Substitutions in a minibinder against YjhB

The target is the ADP-ribose pyrophosphatase YjhB (NUDIX family) from Bacillota.

Target sequence: MDYIKVMRELIGDRPLLLVGTIVIAFKDDMILLQKRADIGVWGYPGGYMEIGETTEESAKREFKEETGLIANDIKLYGAFAGENRHYTYPNGHEVYCTDIVYTCFDFSQSDNAHDDEVTEVKWFPLNNLPKNIASSQKDIIEKFILEYRK

Starting binder sequence: ESAAKLLRRFREFFYNLMGPEEAERQFQRWARRFLGPVAALGLSPEERDRELRERMMREVDRLENR

Predicted structure:
Amino acid sequence: MDYIKVMRELIGDRPLLLVGTIVIAFKDDMILLQKRADIGVWGYPGGYMEIGETTEESAKREFKEETGLIANDIKLYGAFAGENRHYTYPNGHEVYCTDIVYTCFDFSQSDNAHDDEVTEVKWFPLNNLPKNIASSQKDIIEKFILEYRK
Amino acid sequence: ESAAKLLRRFREFFYNLMGPEEAERQFQRWARRFLGPVAALGLSPEERDRELRERMMREVDRLENR
């Protein structure tokens, strides 16, 4: 079931509060990012939580779908919400997303199953990140880098 | 509303999403996916406007779903 479509039919243009889950996959001073080919912006692998999932189930599912990797051991990193996660789409629909963020340092290869909407997925050194990172994810990235370098 | 107005709303969306240096480049790349193909259809001005609006509204659905 497409939860967002159902909710839009019920609430119209009113702001929709959603929960997203994100995995910061980290290895050898690199983070794994994905690029939405349709709009050309980089961000952490992640997506919206589905009805009935735990936040851990959602994070692992989205990570596998987007990257083809299995996150073997995830740890809660933080929750990020507020105005910088407020999106107004061209049709006037508004969303406020609360992002539940996990870190992961241990992954396995899956059977090449991943989302058909798979965009470009790449490992980036922390000292050579792409310039076109989504505005809403810059604070998460900066916080992670600052804390890692401590 | 017209396709031209909807295009301006998409441009604003790109600028809010990624800032001015990258937004224009990415918006123009995105827009070219629609303008050329629709122009090649040989439609009347009214039909072209409707076709562009329909394609762009399908893109809004994709953007909302991440």
């Amino acid at each position: 079931m497409d939860y967002i479509k159902v909710m839009r039919e019920l609430i119209g243009d009113r702001p929709l509060l959603l929960v997203g889950t994100i995995v910061i996959a980290f290895k050898d001073d690199m983070i794994l990012l994905q690029k939405r080919a349709d709009i050309g912006v980089w961000g952490y692998p992640g997506g919206y939580m589905e009805i009935g999932e735990t936040t851990e189930e959602s994070a692992k599912r989205e990570f596998k779908e987007e990257t083809g990797l299995i996150a073997n051991d995830i740890k809660l990193y933080g929750a990020f919400a507020g105005e910088n996660r407020h999106y107004t789409y061209p049709n006037g629909h508004e969303v406020y997303c609360t992002d539940i963020v996990y870190t992961c340092f241990d992954f396995s290869q899956s059977d090449n199953a991943h989302d058909d909407e798979v965009t470009e997925v790449k490992w980036f050194p922390l000292n050579n990140l792409p310039k076109n990172i989504a505005s809403s994810q810059k604070d998460i990235i900066e916080k992670f880098i600052l804390e890692y370098r401590k | 509303e017209s396709a031209a107005k909807l295009l301006r709303r998409f441009r604003e969306f790109f600028y809010n999403l990624m800032g001015p240096e990258e937004a224009e480049r990415q918006f123009q790349r995105w827009a070219r996916r629609f303008l050329g193909p629709v122009a090649a259809l040989g439609l009347s001005p009214e039909e072209r406007d409707r076709e562009l609006r329909e394609r762009m509204m399908r893109e809004v659905d994709r953007l909302e779903n991440r």

All structures and outcomes here are computed rather than measured, with each substitution judged by how a structure prediction model rates the interface.

1. The first variant combines R29N and R33Y in the binder's second helix. R29 lies near the like-charged target K35, while R33 rests against target D38 and hydrogen-bonds to its backbone. The pair is predicted to be harmless, but brings no gain, so the starting design stays. Neither new residue keeps a steady contact, and relief of a repulsion may offset the lost bond.

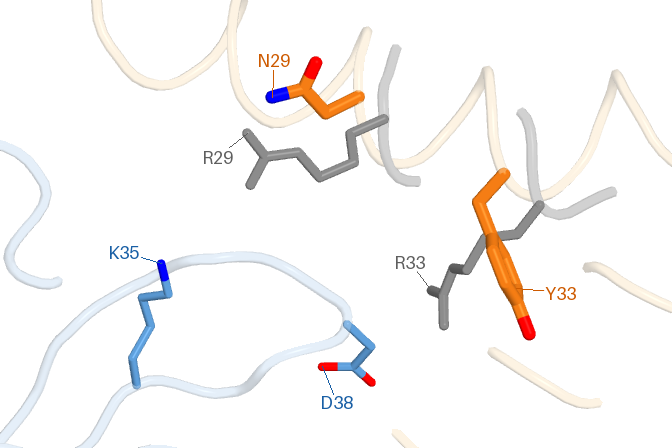
R29N and R33Y are shown with target K35 and D38, with old side chains in gray, new ones in orange and target residues in blue. The close-ups each come from a single predicted structure, whose polar contacts are dashed; the text follows the consensus of the predictions, so the two can differ.

2. N65R replaces an asparagine at the end of the third helix that only grazes target D2 and I4. The variant outperforms the start in silico and becomes the best design so far. R65 forms a salt bridge with target D2, which probably outweighs the loss of packing between binder R33 and target D38.

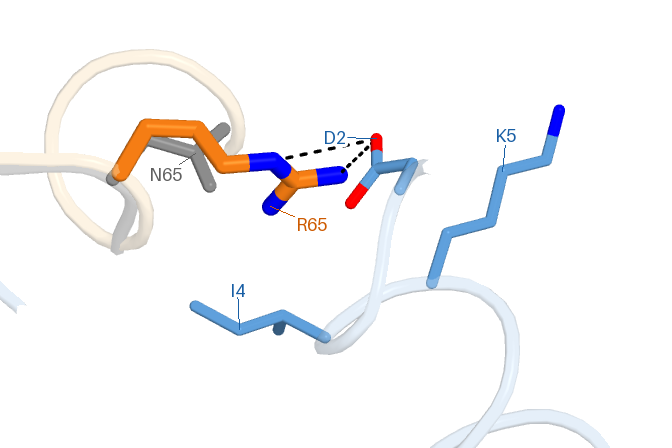
N65R is shown with target D2, I4 and K5.

3. R9F changes a first-helix arginine that lies against target P90. The substitution is predicted to be harmful and is dropped. Phenylalanine touches the same proline, so the contacts do not explain the difference.

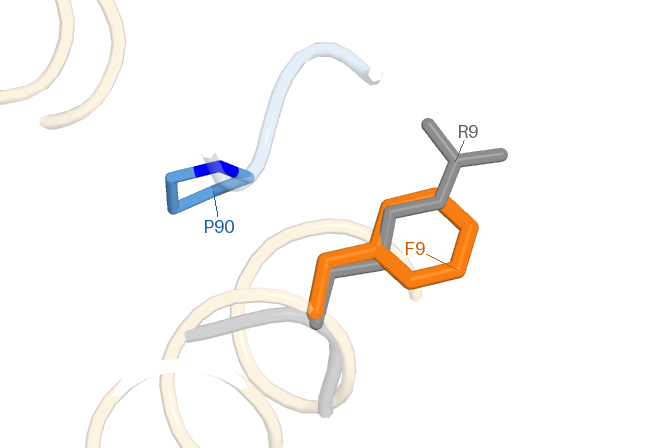
R9F is shown beside target P90.

4. F14D puts aspartate in place of a first-helix phenylalanine that packs against target I39. This variant is predicted to bind far more weakly than the best design so far, and F14 stays. The model cannot place the binder with confidence. A likely cause is that a short, charged side chain gives up the hydrophobic contact and is costly to bury beside isoleucine.

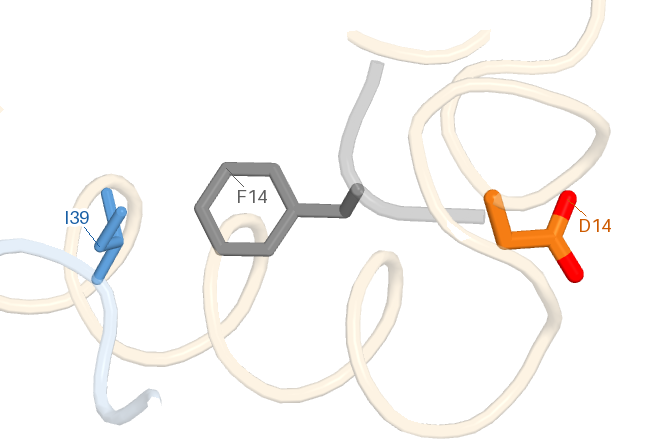
F14D is laid onto the earlier design's pose beside target I39.

5. P37E replaces a second-helix proline that has no lasting contact with the target. The change is predicted to be severely damaging and is discarded. No reliable binding arrangement emerges, and direct contacts offer no explanation. Proline restricts the backbone, so it may help set the binder's own shape.

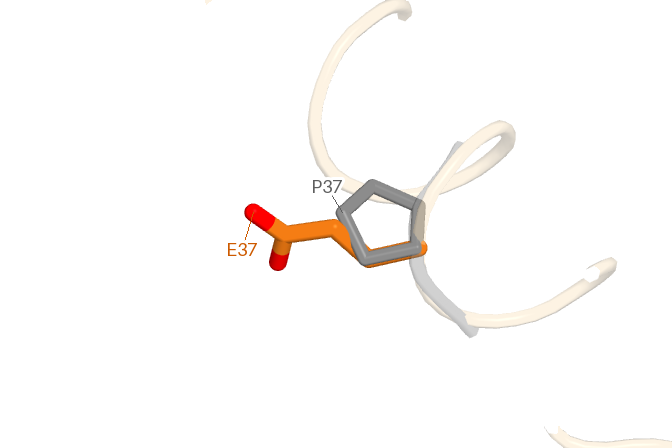
P37E is laid onto the earlier design's pose, with no target residue close enough to draw.

6. L6K and E22N come together. L6, in the first helix, brushes target P90, and E22, in the following loop, leans on target N132. The variant underperforms by a wide margin in silico, and neither substitution is kept. Its position on the target is uncertain. A new charge near the nonpolar proline or a disturbed loop contact could be responsible, but the two cannot be separated.

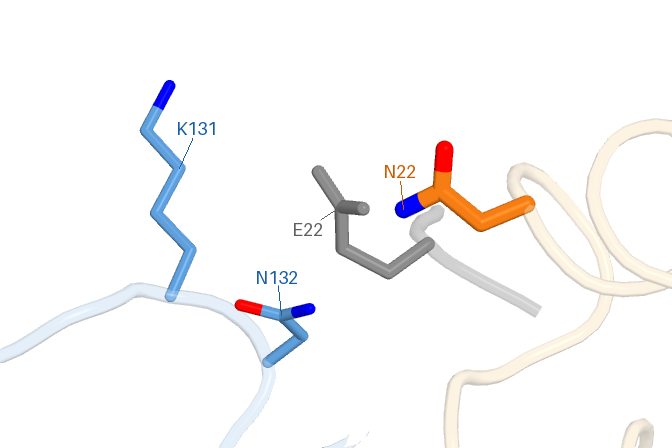
E22N is laid onto the earlier design's pose near target K131 and N132.

7. This variant pairs R33H with E64D. R33 now hydrogen-bonds to the backbone of target A37, while E64, in the third helix, packs against target Y89 and H93 and hydrogen-bonds to the latter. The result is inferior by the score and is set aside. H33 has no steady partner and D64 retains only target Y89, although binder R66 gains a salt bridge with target D99. Aspartate preserves the charge but may be too short to reach the target histidine, and the loss at position 33 may also contribute.

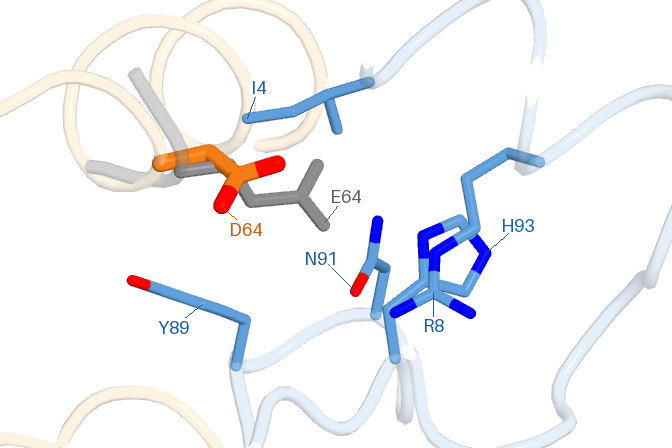
E64D is shown with target I4, R8, Y89, N91 and H93.

8. E59I replaces a third-helix glutamate that sits close to another acid, target D38. Predicted to bind more tightly, the variant becomes the best design so far. I59 makes only glancing contact with that aspartate, so the benefit probably owes more to removing repulsion than to new packing. Elsewhere, binder W30 gains a hydrogen bond to the backbone of target D38, binder L17 meets target A134, and binder Q26 shifts from target G40 to N132.

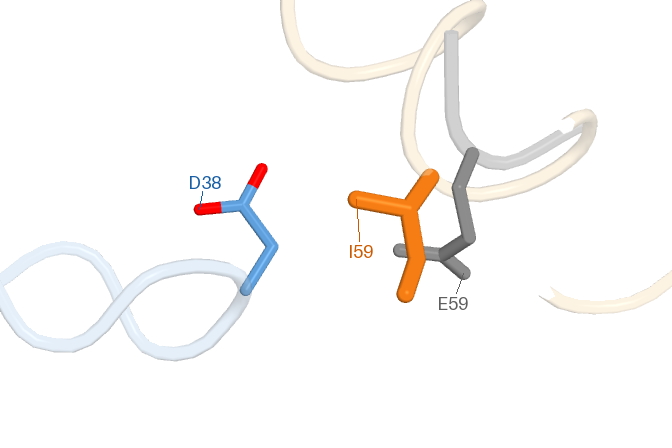
E59I is shown beside target D38.

9. Q26R alters the second-helix glutamine that now rests on target N132. The variant underperforms in silico, so Q26 stays. Arginine keeps that contact, but binder E22 loses its own with the same asparagine. The longer, charged side chain may unsettle this patch, and the departure of binder R29 from the like-charged target K35 apparently does not compensate.

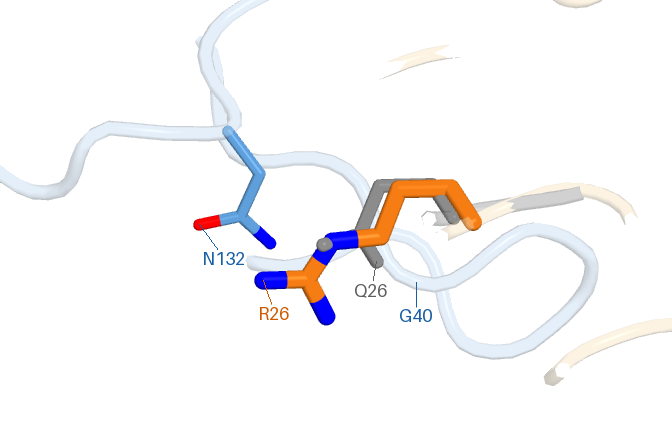
Q26R is shown with target G40 and N132.

10. R33F and E64I make two charged positions hydrophobic. R33 only skims target A37, while E64 packs against target Y89 and H93 and hydrogen-bonds to target N91 and H93. The pair is predicted to be highly damaging and is not carried forward. The model finds no dependable placement for the binder. Isoleucine cannot make the glutamate's side-chain hydrogen bonds, which points to position 64 as in variant 7, though neither variant changes it alone.

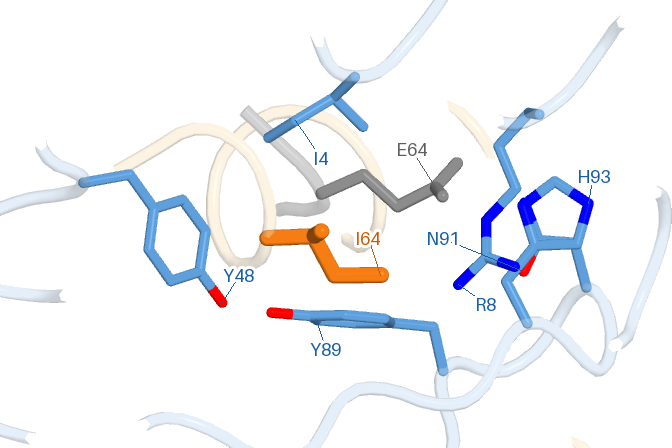
E64I is laid onto the earlier design's pose among target I4, R8, Y48, Y89, N91 and H93.

11. V60I enlarges a third-helix valine that sits against target P90 and N91. The substitution is predicted to be tolerated, leaving the best design so far unchanged. Isoleucine touches the same residues, and its extra carbon seems to find nothing more to cover.

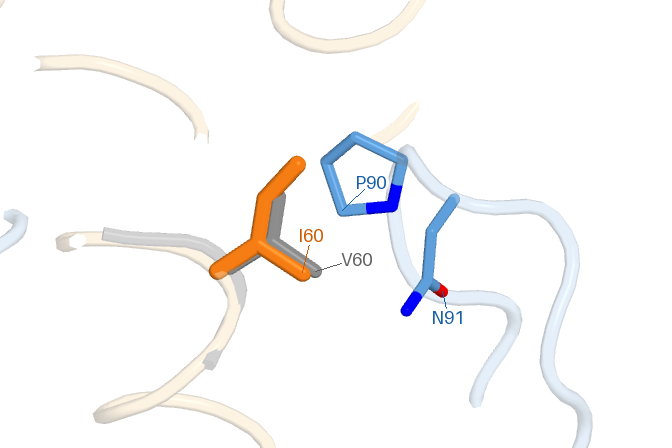
V60I is shown with target P90 and N91.

12. N16Q and M18L both fall late in the first helix, where N16 has no steady partner and M18 lies against target V41. Together they are predicted to be advantageous, and both are carried forward. Q16 packs against target T88 and hydrogen-bonds to its backbone, while L18 touches target V41 and N132. Binder L17 trades target A134 for Y87, and at target D38 binder R62 gains a salt bridge as binder F34 loses contact. Glutamine's longer reach and leucine's branched shape may each help, but neither is tested alone.

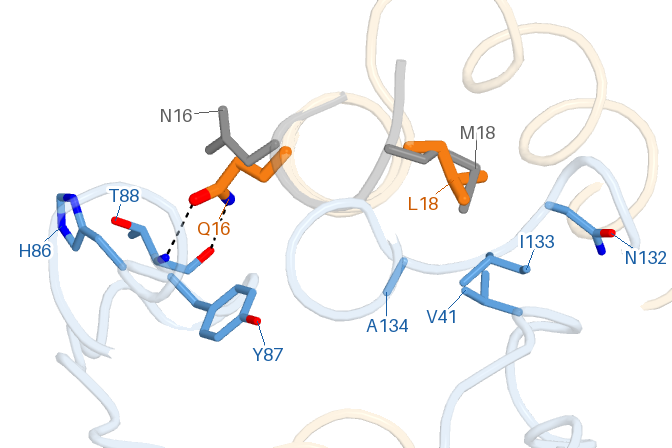
N16Q and M18L are shown with target V41, Y87, T88, N132 and their neighbors.

13. V60I returns in the updated design, where the valine still contacts target P90 and N91. The variant is about level by the score and is not adopted. Isoleucine again keeps the same partners, suggesting that the first-helix changes have little bearing on this site.

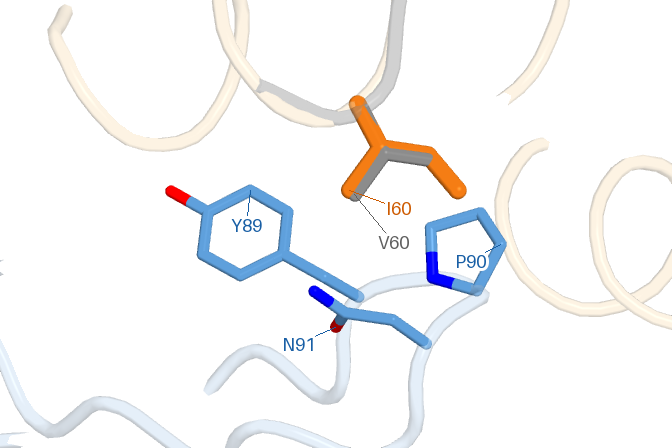
V60I is shown with target Y89, P90 and N91.

14. E1M now accompanies V60I. The binder's terminal E1 has no stable target contact, and V60 rests on target P90 and N91. The combination is predicted to be harmless, with no gain to carry forward. M1 grazes the target proline and I60 keeps the valine's partners. Binder Q16 gains contact with target Y87, and binder F34 returns to target D38 as the salt bridge from binder R62 disappears. These exchanges may roughly cancel.

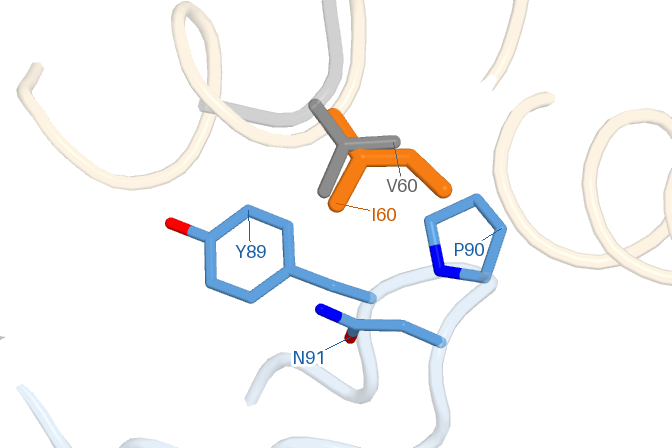
V60I in this variant is shown beside target Y89, P90 and N91.

15. Q16I and L18T revisit the first helix, where Q16 packs against and hydrogen-bonds to target T88, and L18 contacts target V41 and N132. Weaker binding is predicted, and the pair is dropped. I16 touches target Y87 and T88 without the hydrogen bond, T18 keeps only target V41, and binder L17 leaves target Y87. Gains elsewhere, including a hydrogen bond from the binder's G19 backbone to target S135, seem insufficient. The missing amide, the smaller residue at position 18, or both could account for the decline.

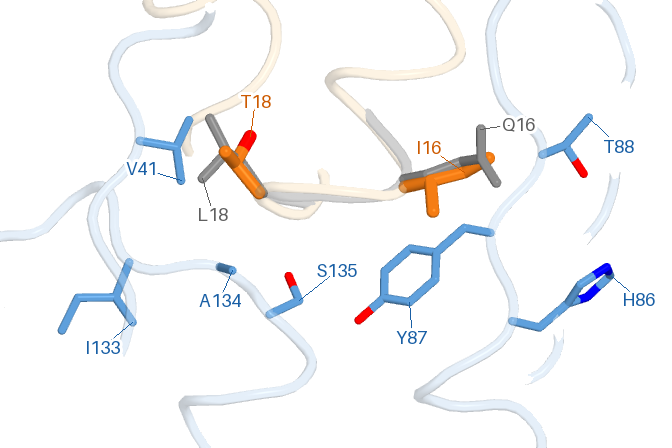
Q16I and L18T are shown with target V41, Y87, T88, S135 and their neighbors.

16. K5E reverses the charge of a first-helix lysine with no persistent target contact. The variant performs about equally in silico, and K5 stays. Glutamate finds no partner either, so charge here probably matters little to the interface.

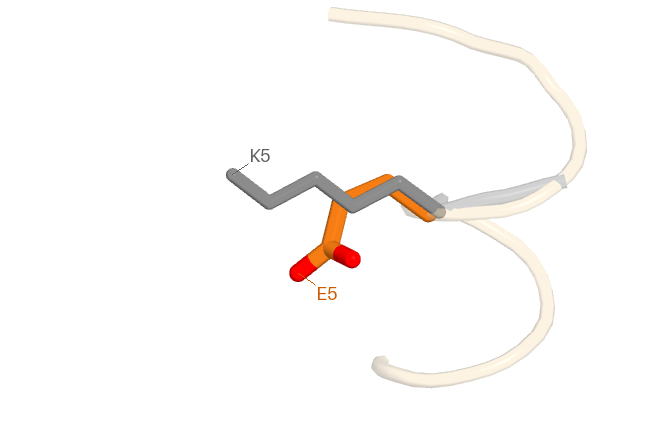
K5E is shown with no target residue close enough to draw.

17. L18W puts tryptophan where leucine meets target V41 and N132. By the score it is inferior to the best design so far, and leucine is retained. W18 keeps both partners and adds a hydrogen bond to the backbone of target N132, so the contacts alone do not explain the result. The ring may be too bulky for a site that accepts methionine and leucine.

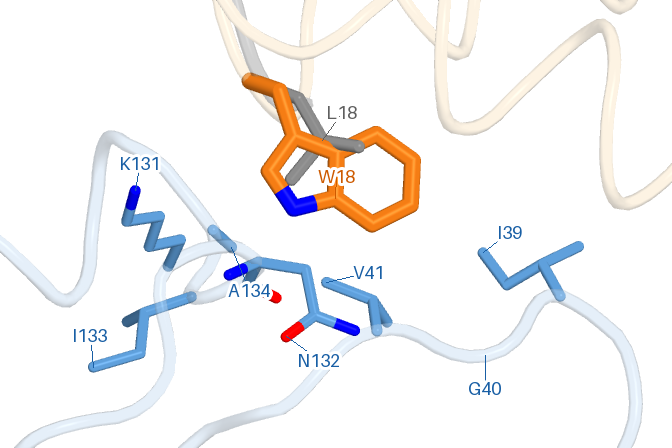
L18W is shown with target V41, N132 and surrounding residues.

18. A23G removes the methyl group from a second-helix alanine that makes no steady target contact. The change is predicted to be tolerated, without benefit, and is not kept. G23 also lacks a partner. Binder L18 gains contact with target I133 while the backbone of binder L17 loses a hydrogen bond to target S135, possibly an even trade.

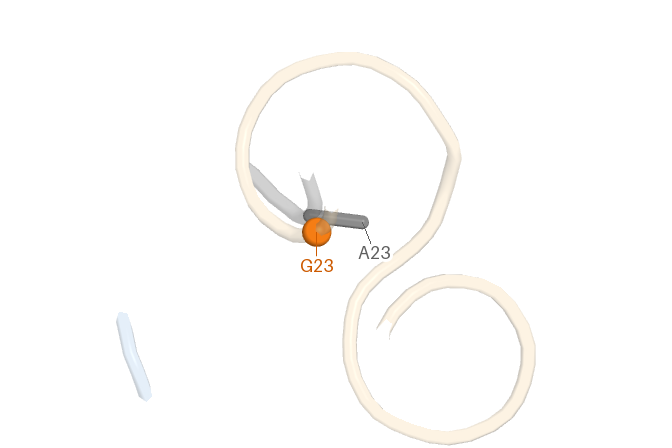
A23G is shown with no target residue near enough to draw.

The best design overall is variant 12, which carries N16Q, M18L, E59I and N65R. It far outperforms the start in silico, and its interface is predicted with confidence.

Final binder sequence: ESAAKLLRRFREFFYQLLGPEEAERQFQRWARRFLGPVAALGLSPEERDRELRERMMRIVDRLERR

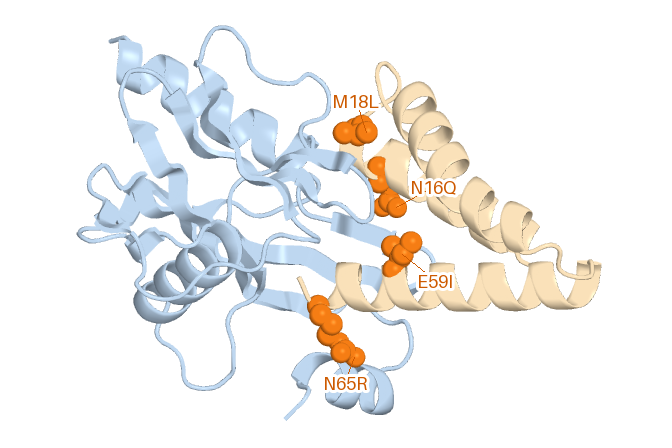
The final complex is shown with the target in pale blue, the binder in pale orange and side chains that differ from the start as orange spheres.

Against this target, the predictions favor a hydrophobic center with matched polar groups around it. Binder L6, F10, F13, V60 and L63 cover the target's Y89 and P90 patch, and binder F14, W30 and L63 meet target I39. A medium-sized nonpolar residue at position 18 suits target V41, while valine and isoleucine serve equally at position 60. Around this center, the favored design has glutamine at 16 reaching the backbone of target T88, the L17 backbone bonded to target S135, and glutamate at 64 engaging target R8, N91 and H93. The target's acids are best met by positive or neutral binder residues, with R65 at target D2 and R62 and I59 at target D38.

The predictions disfavor an acid at binder position 14 or 59, phenylalanine at 9, tryptophan at 18, arginine at 26, and glutamate in place of P37, even though that proline has no steady target contact. Paired substitutions also argue, less directly, against shortening E64 or making it nonpolar, and against combining L6K with E22N or Q16I with L18T.